Client: The target is the Antitoxin Xre/MbcA/ParS-like toxin-binding domain-containing protein from Sphingobium.

Target sequence: MARQSGRFSSGPRLSPEQAARQGRISQIVIARLGATAAIDFLNGYDEKLGGRPLELAINSVEGLRAVEERLEDQANA

Starting minibinder: SREEVKQLIDFIKNWAENLEHIPKDMEIRSNAQVILKLIEEVREEFELTEEDKRELKEAEEKVKKVLEELQ

Folding the sequences together gives this model.
Amino acid sequence: MARQSGRFSSGPRLSPEQAARQGRISQIVIARLGATAAIDFLNGYDEKLGGRPLELAINSVEGLRAVEERLEDQANA
Amino acid sequence: SREEVKQLIDFIKNWAENLEHIPKDMEIRSNAQVILKLIEEVREEFELTEEDKRELKEAEEKVKKVLEELQ
């Protein structure tokens, strides 16, 4: 998770597709959980996902889908 | 709660930094509006140091510049 400190976020820039996925998942999670809980979720480690949700969503379309499904599972639990 | 504020500001800064990389036919305007709202919520809900305020202002200016360039 490049969000453990602000320094990583100032380094490598996201590709267009990665930036779009960052924006999409951020909006969805904030709308669902509110700002504070969303950041805790996105930057924390999730055992069911096997990684940090924001990082997973940024890295691939499959990761984005997994995080979206994880949010639905939390809503139904 | 100092950790929560720092995490929120870092998140905002990173999102604002990458906003300009989103393809122009995507949701740049929607992203920008959410970032600006989030910045205002942080200003309203938390006590901020002067450095926090400066960092939020810098992110805010970056987002506004992206919106201006979209026309």
């Amino acid at each position: 998770m490049a969000r453990q400190s602000g320094r990583f976020s100032s380094g490598p820039r996201l590709s267009p597709e990665q930036a779009a996925r960052q924006g999409r998942i951020s909006q969805i999670v904030i709308a669902r959980l509110g700002a504070t809980a969303a950041i805790d979720f996105l930057n924390g480690y999730d055992e069911k996902l096997g990684g940090r949700p924001l990082e997973l969503a940024i890295n691939s379309v499959e990761g984005l889908r997994a995080v979206e499904e994880r949010l639905e599972d939390q809503a139904n639990a | 709660s100092r950790e929560e504020v720092k995490q929120l500001i870092d998140f905002i800064k990173n999102w604002a930094e990458n906003l300009e990389h989103i393809p122009k036919d995507m949701e740049i305007r929607s992203n920008a509006q959410v970032i600006l709202k989030l910045i205002e919520e942080v200003r309203e809900e938390f006590e901020l140091t002067e450095e926090d305020k400066r960092e939020l202002k810098e992110a805010e200016e970056k987002v506004k510049k992206v919106l201006e360039e979209l026309q």

Consultant: Every structure and effect discussed here is a model's prediction, plausible but not confirmed by measurement.

Client: What does p.Glu4Leu + p.Asn18Asp + p.Pro23Ile do to the binder?

Consultant: The prediction hardly moves, so the starting design remains the reference. Leu4 removes a like charge near target Asp40, and Asp18 trades a hydrogen bond to target Leu14's backbone for a salt bridge with target Arg7. Ile23 still touches target Pro16. Polar contacts lost elsewhere may offset any gain.

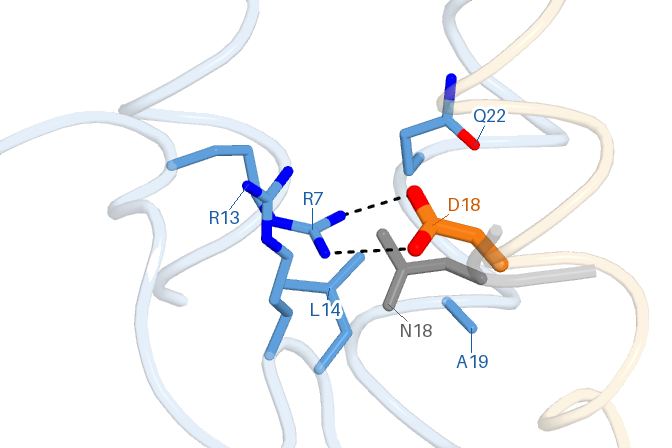
The p.Asn18Asp site, old side chain gray and new orange, with target residues including Arg7 and Leu14 in blue. Dashes in these pictures mark polar contacts in a single prediction; the text counts only contacts that most of the models share.

Client: And p.Glu20Leu + p.Ile22Ala?

Consultant: The calculation is indifferent. Position 20 contributes little contact either way. In the binder's loop, Ala22 keeps target Ala19 but loses Ala20, suggesting that contact is dispensable.

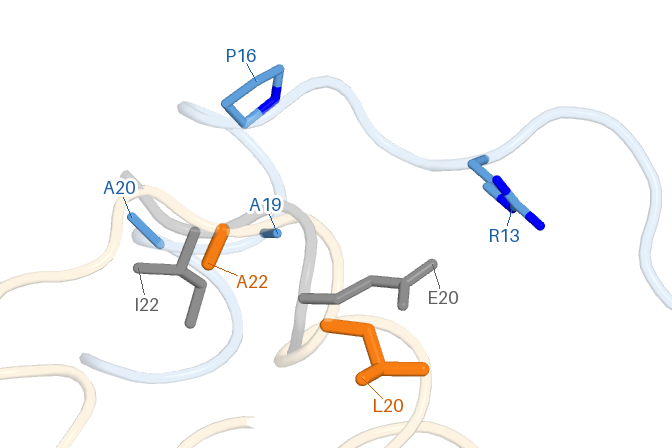
Edits p.Glu20Leu + p.Ile22Ala, with target Arg13, Ala19 and Ala20.

Client: What about p.Phe11Tyr + p.Trp15Arg?

Consultant: It is strongly disfavored, and the binder can no longer be placed reliably. In the reference, Phe11 lies against target Ser26, Ile39, Leu42 and Leu54, while Trp15 covers the target helix from Gln22 to Ile30. A hydroxyl and a charge may be costly to bury there, though their effects cannot be separated.

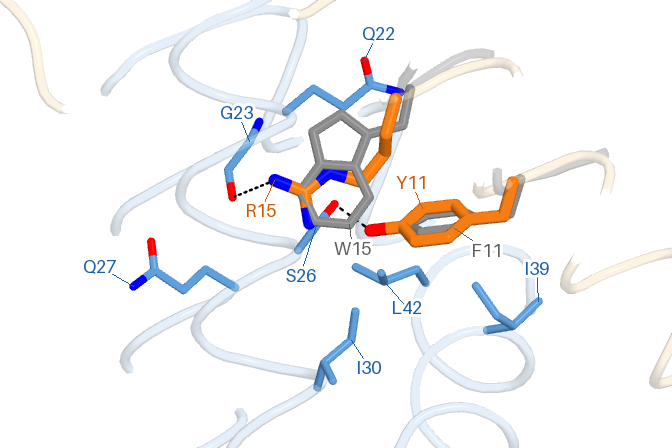
Edits p.Phe11Tyr + p.Trp15Arg, with target Ser26, Ile30 and Ile39.

Client: How does p.Phe11Tyr + p.Asn14Phe + p.Asn18Pro fare?

Consultant: It is predicted to destabilize the complex. Tyr11 leaves target Leu42 and Leu54 and hydrogen-bonds to target Gln22 and Ser26. Phe14 swaps a hydrogen bond to target Gln22 for packing. Pro18 loses the bond to target Leu14 and may strain the binder's first helix.

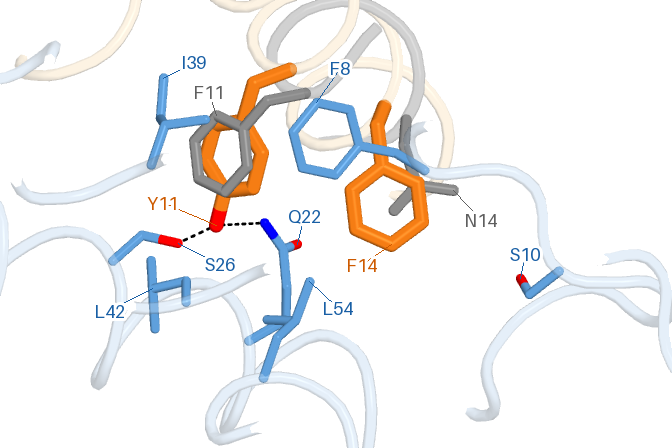
Edits p.Phe11Tyr + p.Asn14Phe, with target Phe8, Gln22 and Ser26.

Client: And p.Glu4Met + p.Phe11Val + p.Glu17Gln?

Consultant: The calculation heavily disfavors it, finding no trustworthy arrangement. Valine is probably too small for Phe11's hydrophobic site, but the design also removes the charge that paired Glu17 with target Arg13.

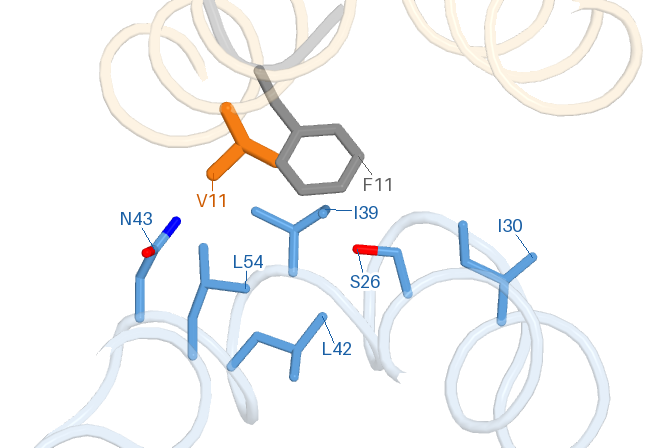
The p.Phe11Val site, with target Ile39, Leu42 and Leu54.

Client: What happens with p.Leu8Ser + p.Asn14Ser?

Consultant: This design is favored and becomes the reference. Ser14 keeps the hydrogen bond to target Gln22, while Ser8 gives up most of leucine's packing against target Ala35 and Ile39. The salt bridge to target Arg13 also goes, so the contacts do not explain the gain.

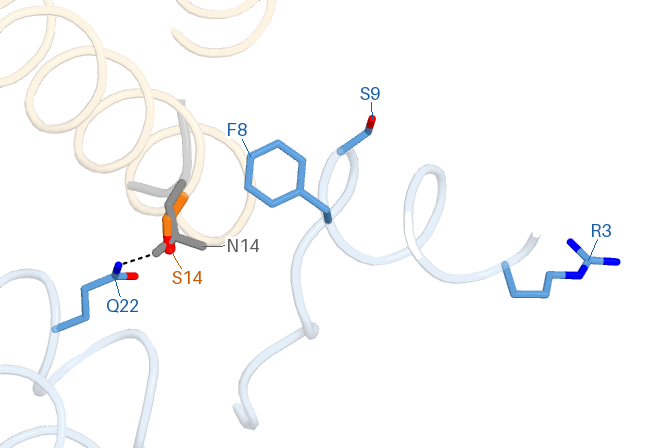
The p.Asn14Ser site, with target Phe8 and Gln22.

Client: And p.Asn31Asp + p.Glu41Ile?

Consultant: It is disfavored. Asp31 exchanges packing on target Gly23 for a hydrogen bond to target Gln27, and Ile41 meets target Ala35. Binder Asn18 also switches its bond from target Leu14 to Gln22. Partly burying a new charge may contribute.

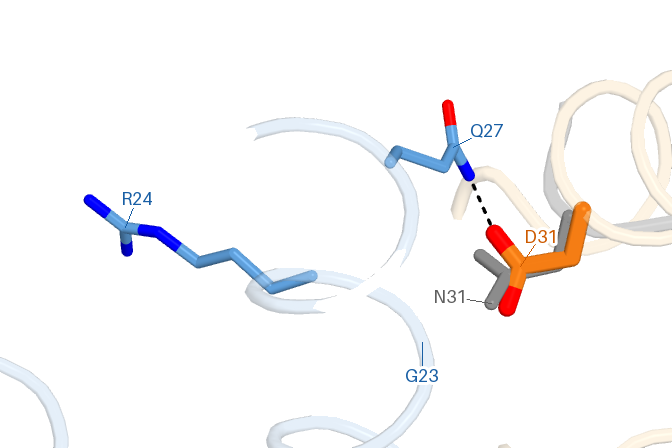
The p.Asn31Asp site, with target Gly23, Arg24 and Gln27.

Client: What about p.Ser8Thr + p.Asn31Ser?

Consultant: The pair is predicted to destabilize the complex. Thr8 gains packing on target Ile39, but Ser31, like aspartate, leaves target Gly23 for Gln27. Glycine exposes the helix backbone, and covering it may matter more than that hydrogen bond.

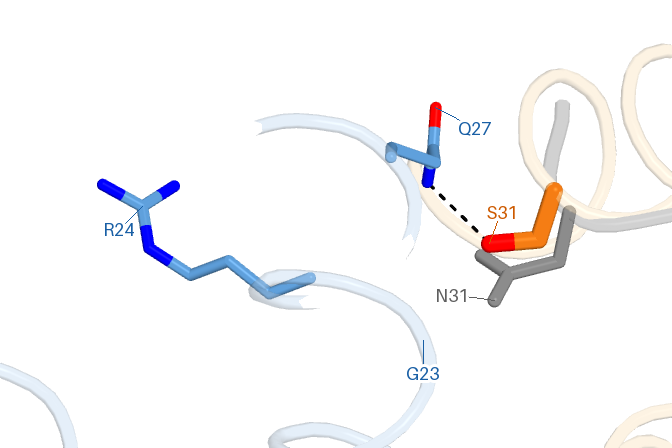
The p.Asn31Ser site, with target Gly23 and Gln27.

Client: How does p.Glu4Met + p.Gln7Phe fare?

Consultant: It is predicted to stabilize the complex, and both edits join the reference. Met4 rests on target Thr36 and Asp40, where glutamate only grazed Thr36. Phe7 brushes target Ile39 and Asn43. An uncharged side chain beside Asp40 plausibly helps, although neither edit is isolated.

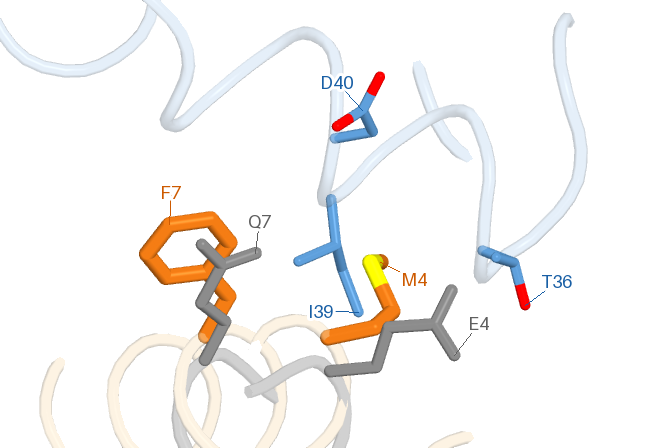
Edits p.Glu4Met + p.Gln7Phe, with target Thr36, Ile39 and Asp40.

Client: And p.Trp15Leu + p.Lys57Asp?

Consultant: It is strongly disfavored. Tryptophan's broad ring spans target Gln22, Gly23, Ser26, Gln27 and Ile30, whereas leucine reaches only Gln22. Binder position 57 has no lasting target contact, so the lost ring is the likelier cause.

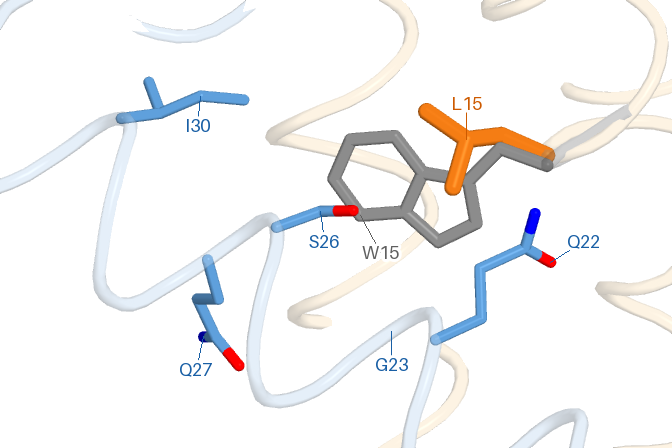
The p.Trp15Leu site, with target Gln22, Ser26 and Ile30.

Client: What about p.Phe11Ile + p.Glu45Phe?

Consultant: The calculation disfavors it. Ile11 retains target Ile39 and Leu54 but loses Ser26 and Leu42, while Phe45 finds no partner. Hydrophobicity without the ring's reach seems insufficient at position 11.

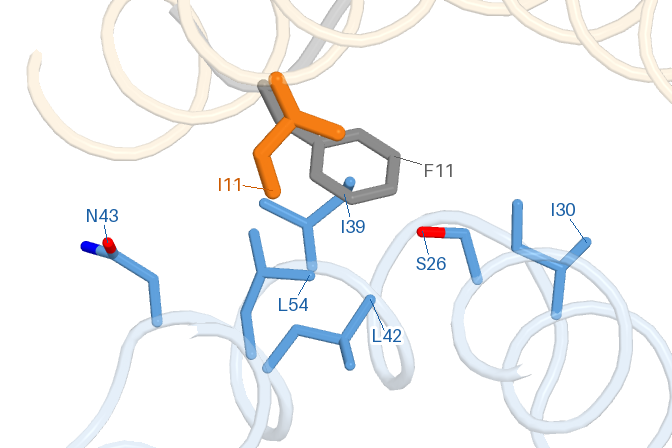
The p.Phe11Ile site, with target Ser26, Ile39, Leu42 and Leu54.

Client: And p.Asn31Gln + p.Glu45Asp + p.Phe46Tyr?

Consultant: Marked destabilization is predicted. Gln31 touches target Gly23 and Gln27, but binder Trp15, Pro23 and Val34 lose packing on target Gln22, Pro16 and Gln27, respectively. Contacts at the other edited positions stay minimal, so the longer amide may be displacing its neighbors.

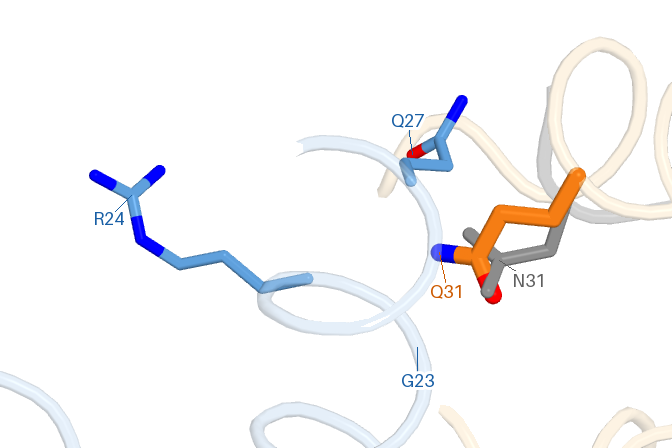
The p.Asn31Gln site, with target Gly23 and Gln27.

Client: What does p.Glu20Gly + p.His21Ala do?

Consultant: Predicted stability is essentially unchanged, and the reference stands. Ala21 loses histidine's hydrogen bond and packing with target Arg13, and position 20 stays off the interface. Holding that loop arginine appears unimportant.

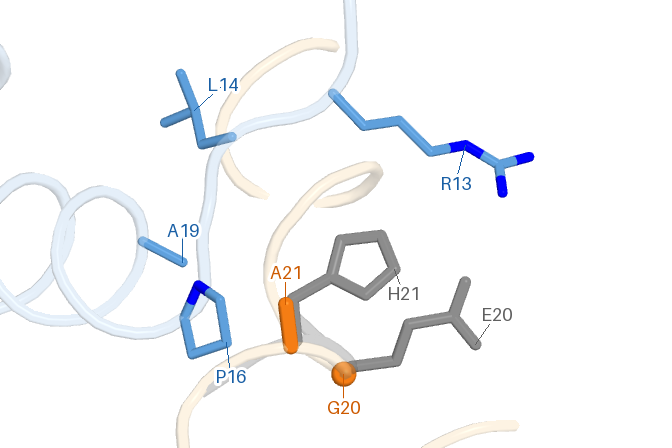
Edits p.Glu20Gly + p.His21Ala, with target Arg13, Leu14 and Pro16.

Client: And p.Met4Ser + p.Phe7Met + p.Val34Leu?

Consultant: This design is disfavored. Met7 settles against target Ile39 and Asn43, and Leu34 adds target Ile30, but Ser4 reaches neither target Thr36 nor Asp40. Shrinking position 4 may outweigh the added packing.

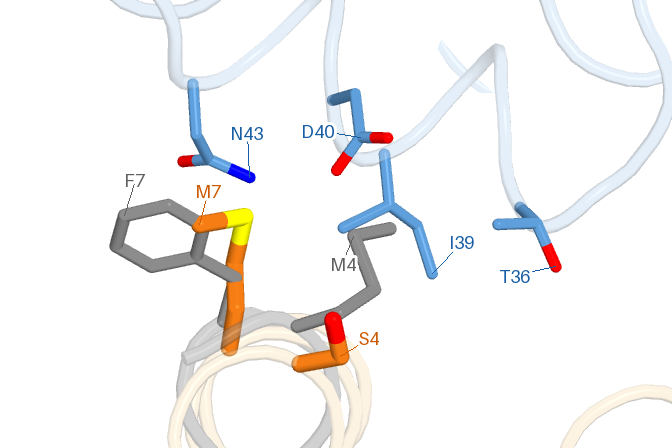
Edits p.Met4Ser + p.Phe7Met, with target Thr36, Ile39, Asp40 and Asn43.

Client: How about p.Met4Ile + p.Glu20Ser?

Consultant: It comes out level, so neither edit is kept. Ser20 makes no lasting contact, and Ile4 only skims target Asp40. Nonpolar bulk at position 4 may count for more than methionine's particular contacts.

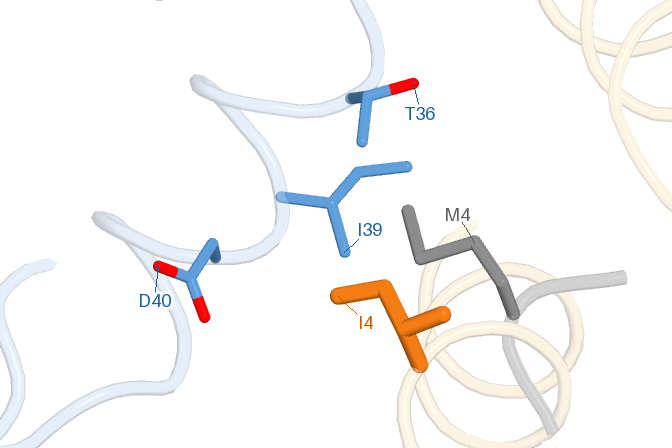
The p.Met4Ile site, with target Thr36 and Asp40.

Client: And p.Phe7Met + p.Met26Ala + p.Val34Phe?

Consultant: The calculation favors it, making it the reference. Met7 again packs against target Ile39 and Asn43, now with Met4 retained. Phe34 keeps target Gln27 and extends to Ile30, while Ala26 stays off the interface. Fuller hydrophobic coverage is a reasonable explanation, though no single edit can be credited.

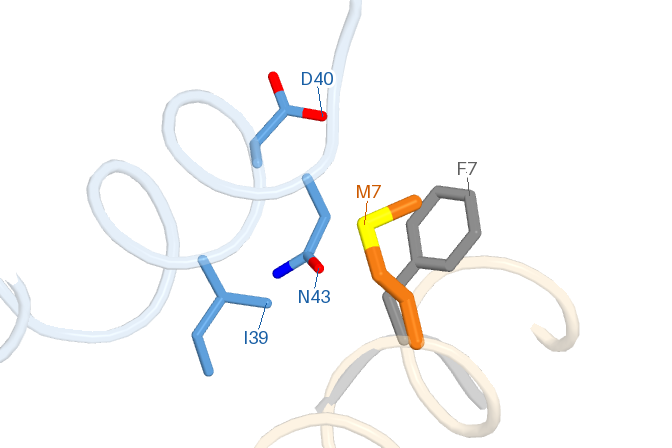
The p.Phe7Met site, with target Ile39 and Asn43.

Client: What about p.Phe11Pro + p.Phe34Glu + p.Glu45Asp?

Consultant: It is heavily disfavored, with no dependable placement of the binder. Both rings disappear, proline probably disrupts the first helix, and Glu34 puts charge where a ring met target Ile30. Shortening Glu45 may also cost its hydrogen bond to target Thr36.

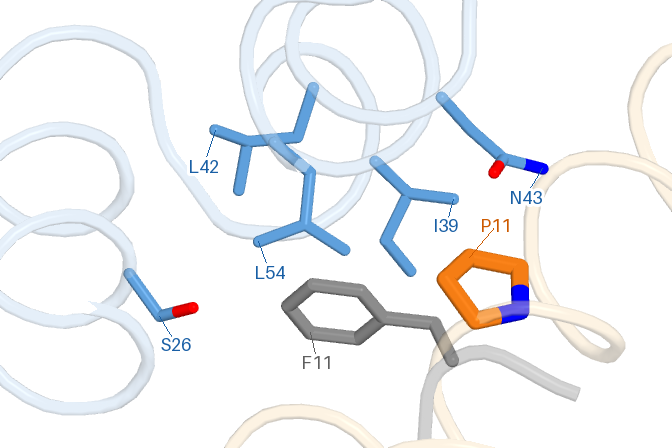
The p.Phe11Pro site, with target Ile39, Leu42 and Leu54.

Client: And p.Glu27Asp + p.Leu38Phe?

Consultant: It is predicted to destabilize the complex greatly. Asp27 loses only a glancing contact with target Ala20, and Phe38 meets target Ala35 and Ile39 as leucine does. The contacts leave this unexplained, though crowding by the ring is possible.

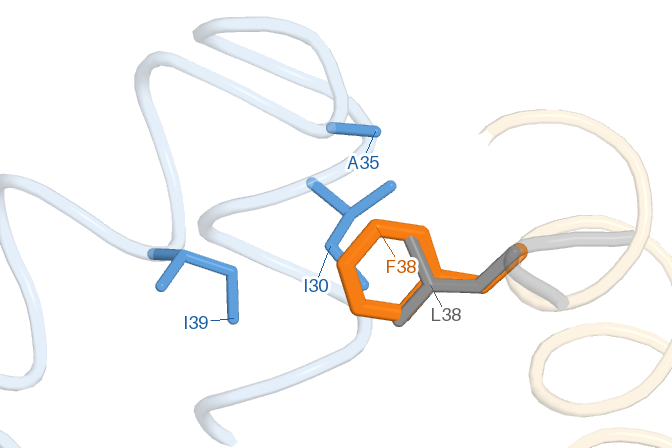
The p.Leu38Phe site, with target Ile30, Ala35 and Ile39.

Client: Which design is best overall?

Consultant: The one carrying p.Glu4Met + p.Gln7Met + p.Leu8Ser + p.Asn14Ser + p.Met26Ala + p.Val34Phe. The calculation strongly favors it over the start and is confident of its interface.

Its sequence: SREMVKMSIDFIKSWAENLEHIPKDAEIRSNAQFILKLIEEVREEFELTEEDKRELKEAEEKVKKVLEELQ

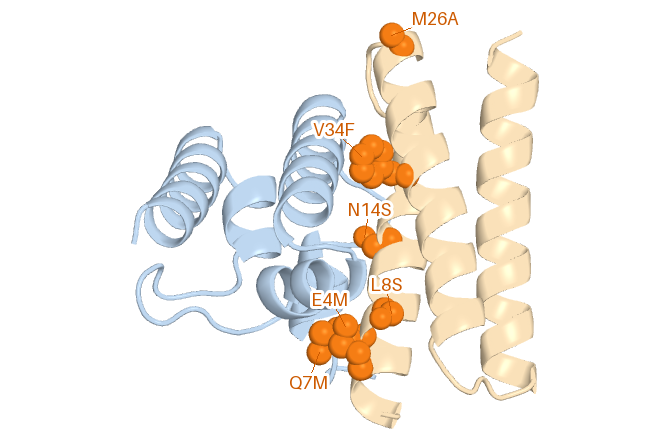
The whole final complex, target pale blue and binder pale orange, with side chains that differ from the start as orange spheres.

Client: So what does this target want from a binder?

Consultant: The predictions favor an aromatic core: Phe11 against target Ile39, Leu42 and Leu54, and Trp15 along the target helix from Gln22 to Ile30. Around it, they favor nonpolar side chains, with Met4 by target Thr36, Met7 and Leu38 on target Ile39, and Phe34 on target Ile30. Compact polar residues supply hydrogen bonds: Ser14 to target Gln22, Asn18 to target Leu14's backbone, and Ser30 and Asn31 to target Gln27, with Asn31 also covering target Gly23.

Binder positions 20 to 22 appear tolerant. The predictions argue against replacing Phe11, Trp15 or Asn31, enlarging Leu38, shrinking position 4 to serine, or putting proline in the first helix, although each lesson is inferred from edits made in combination.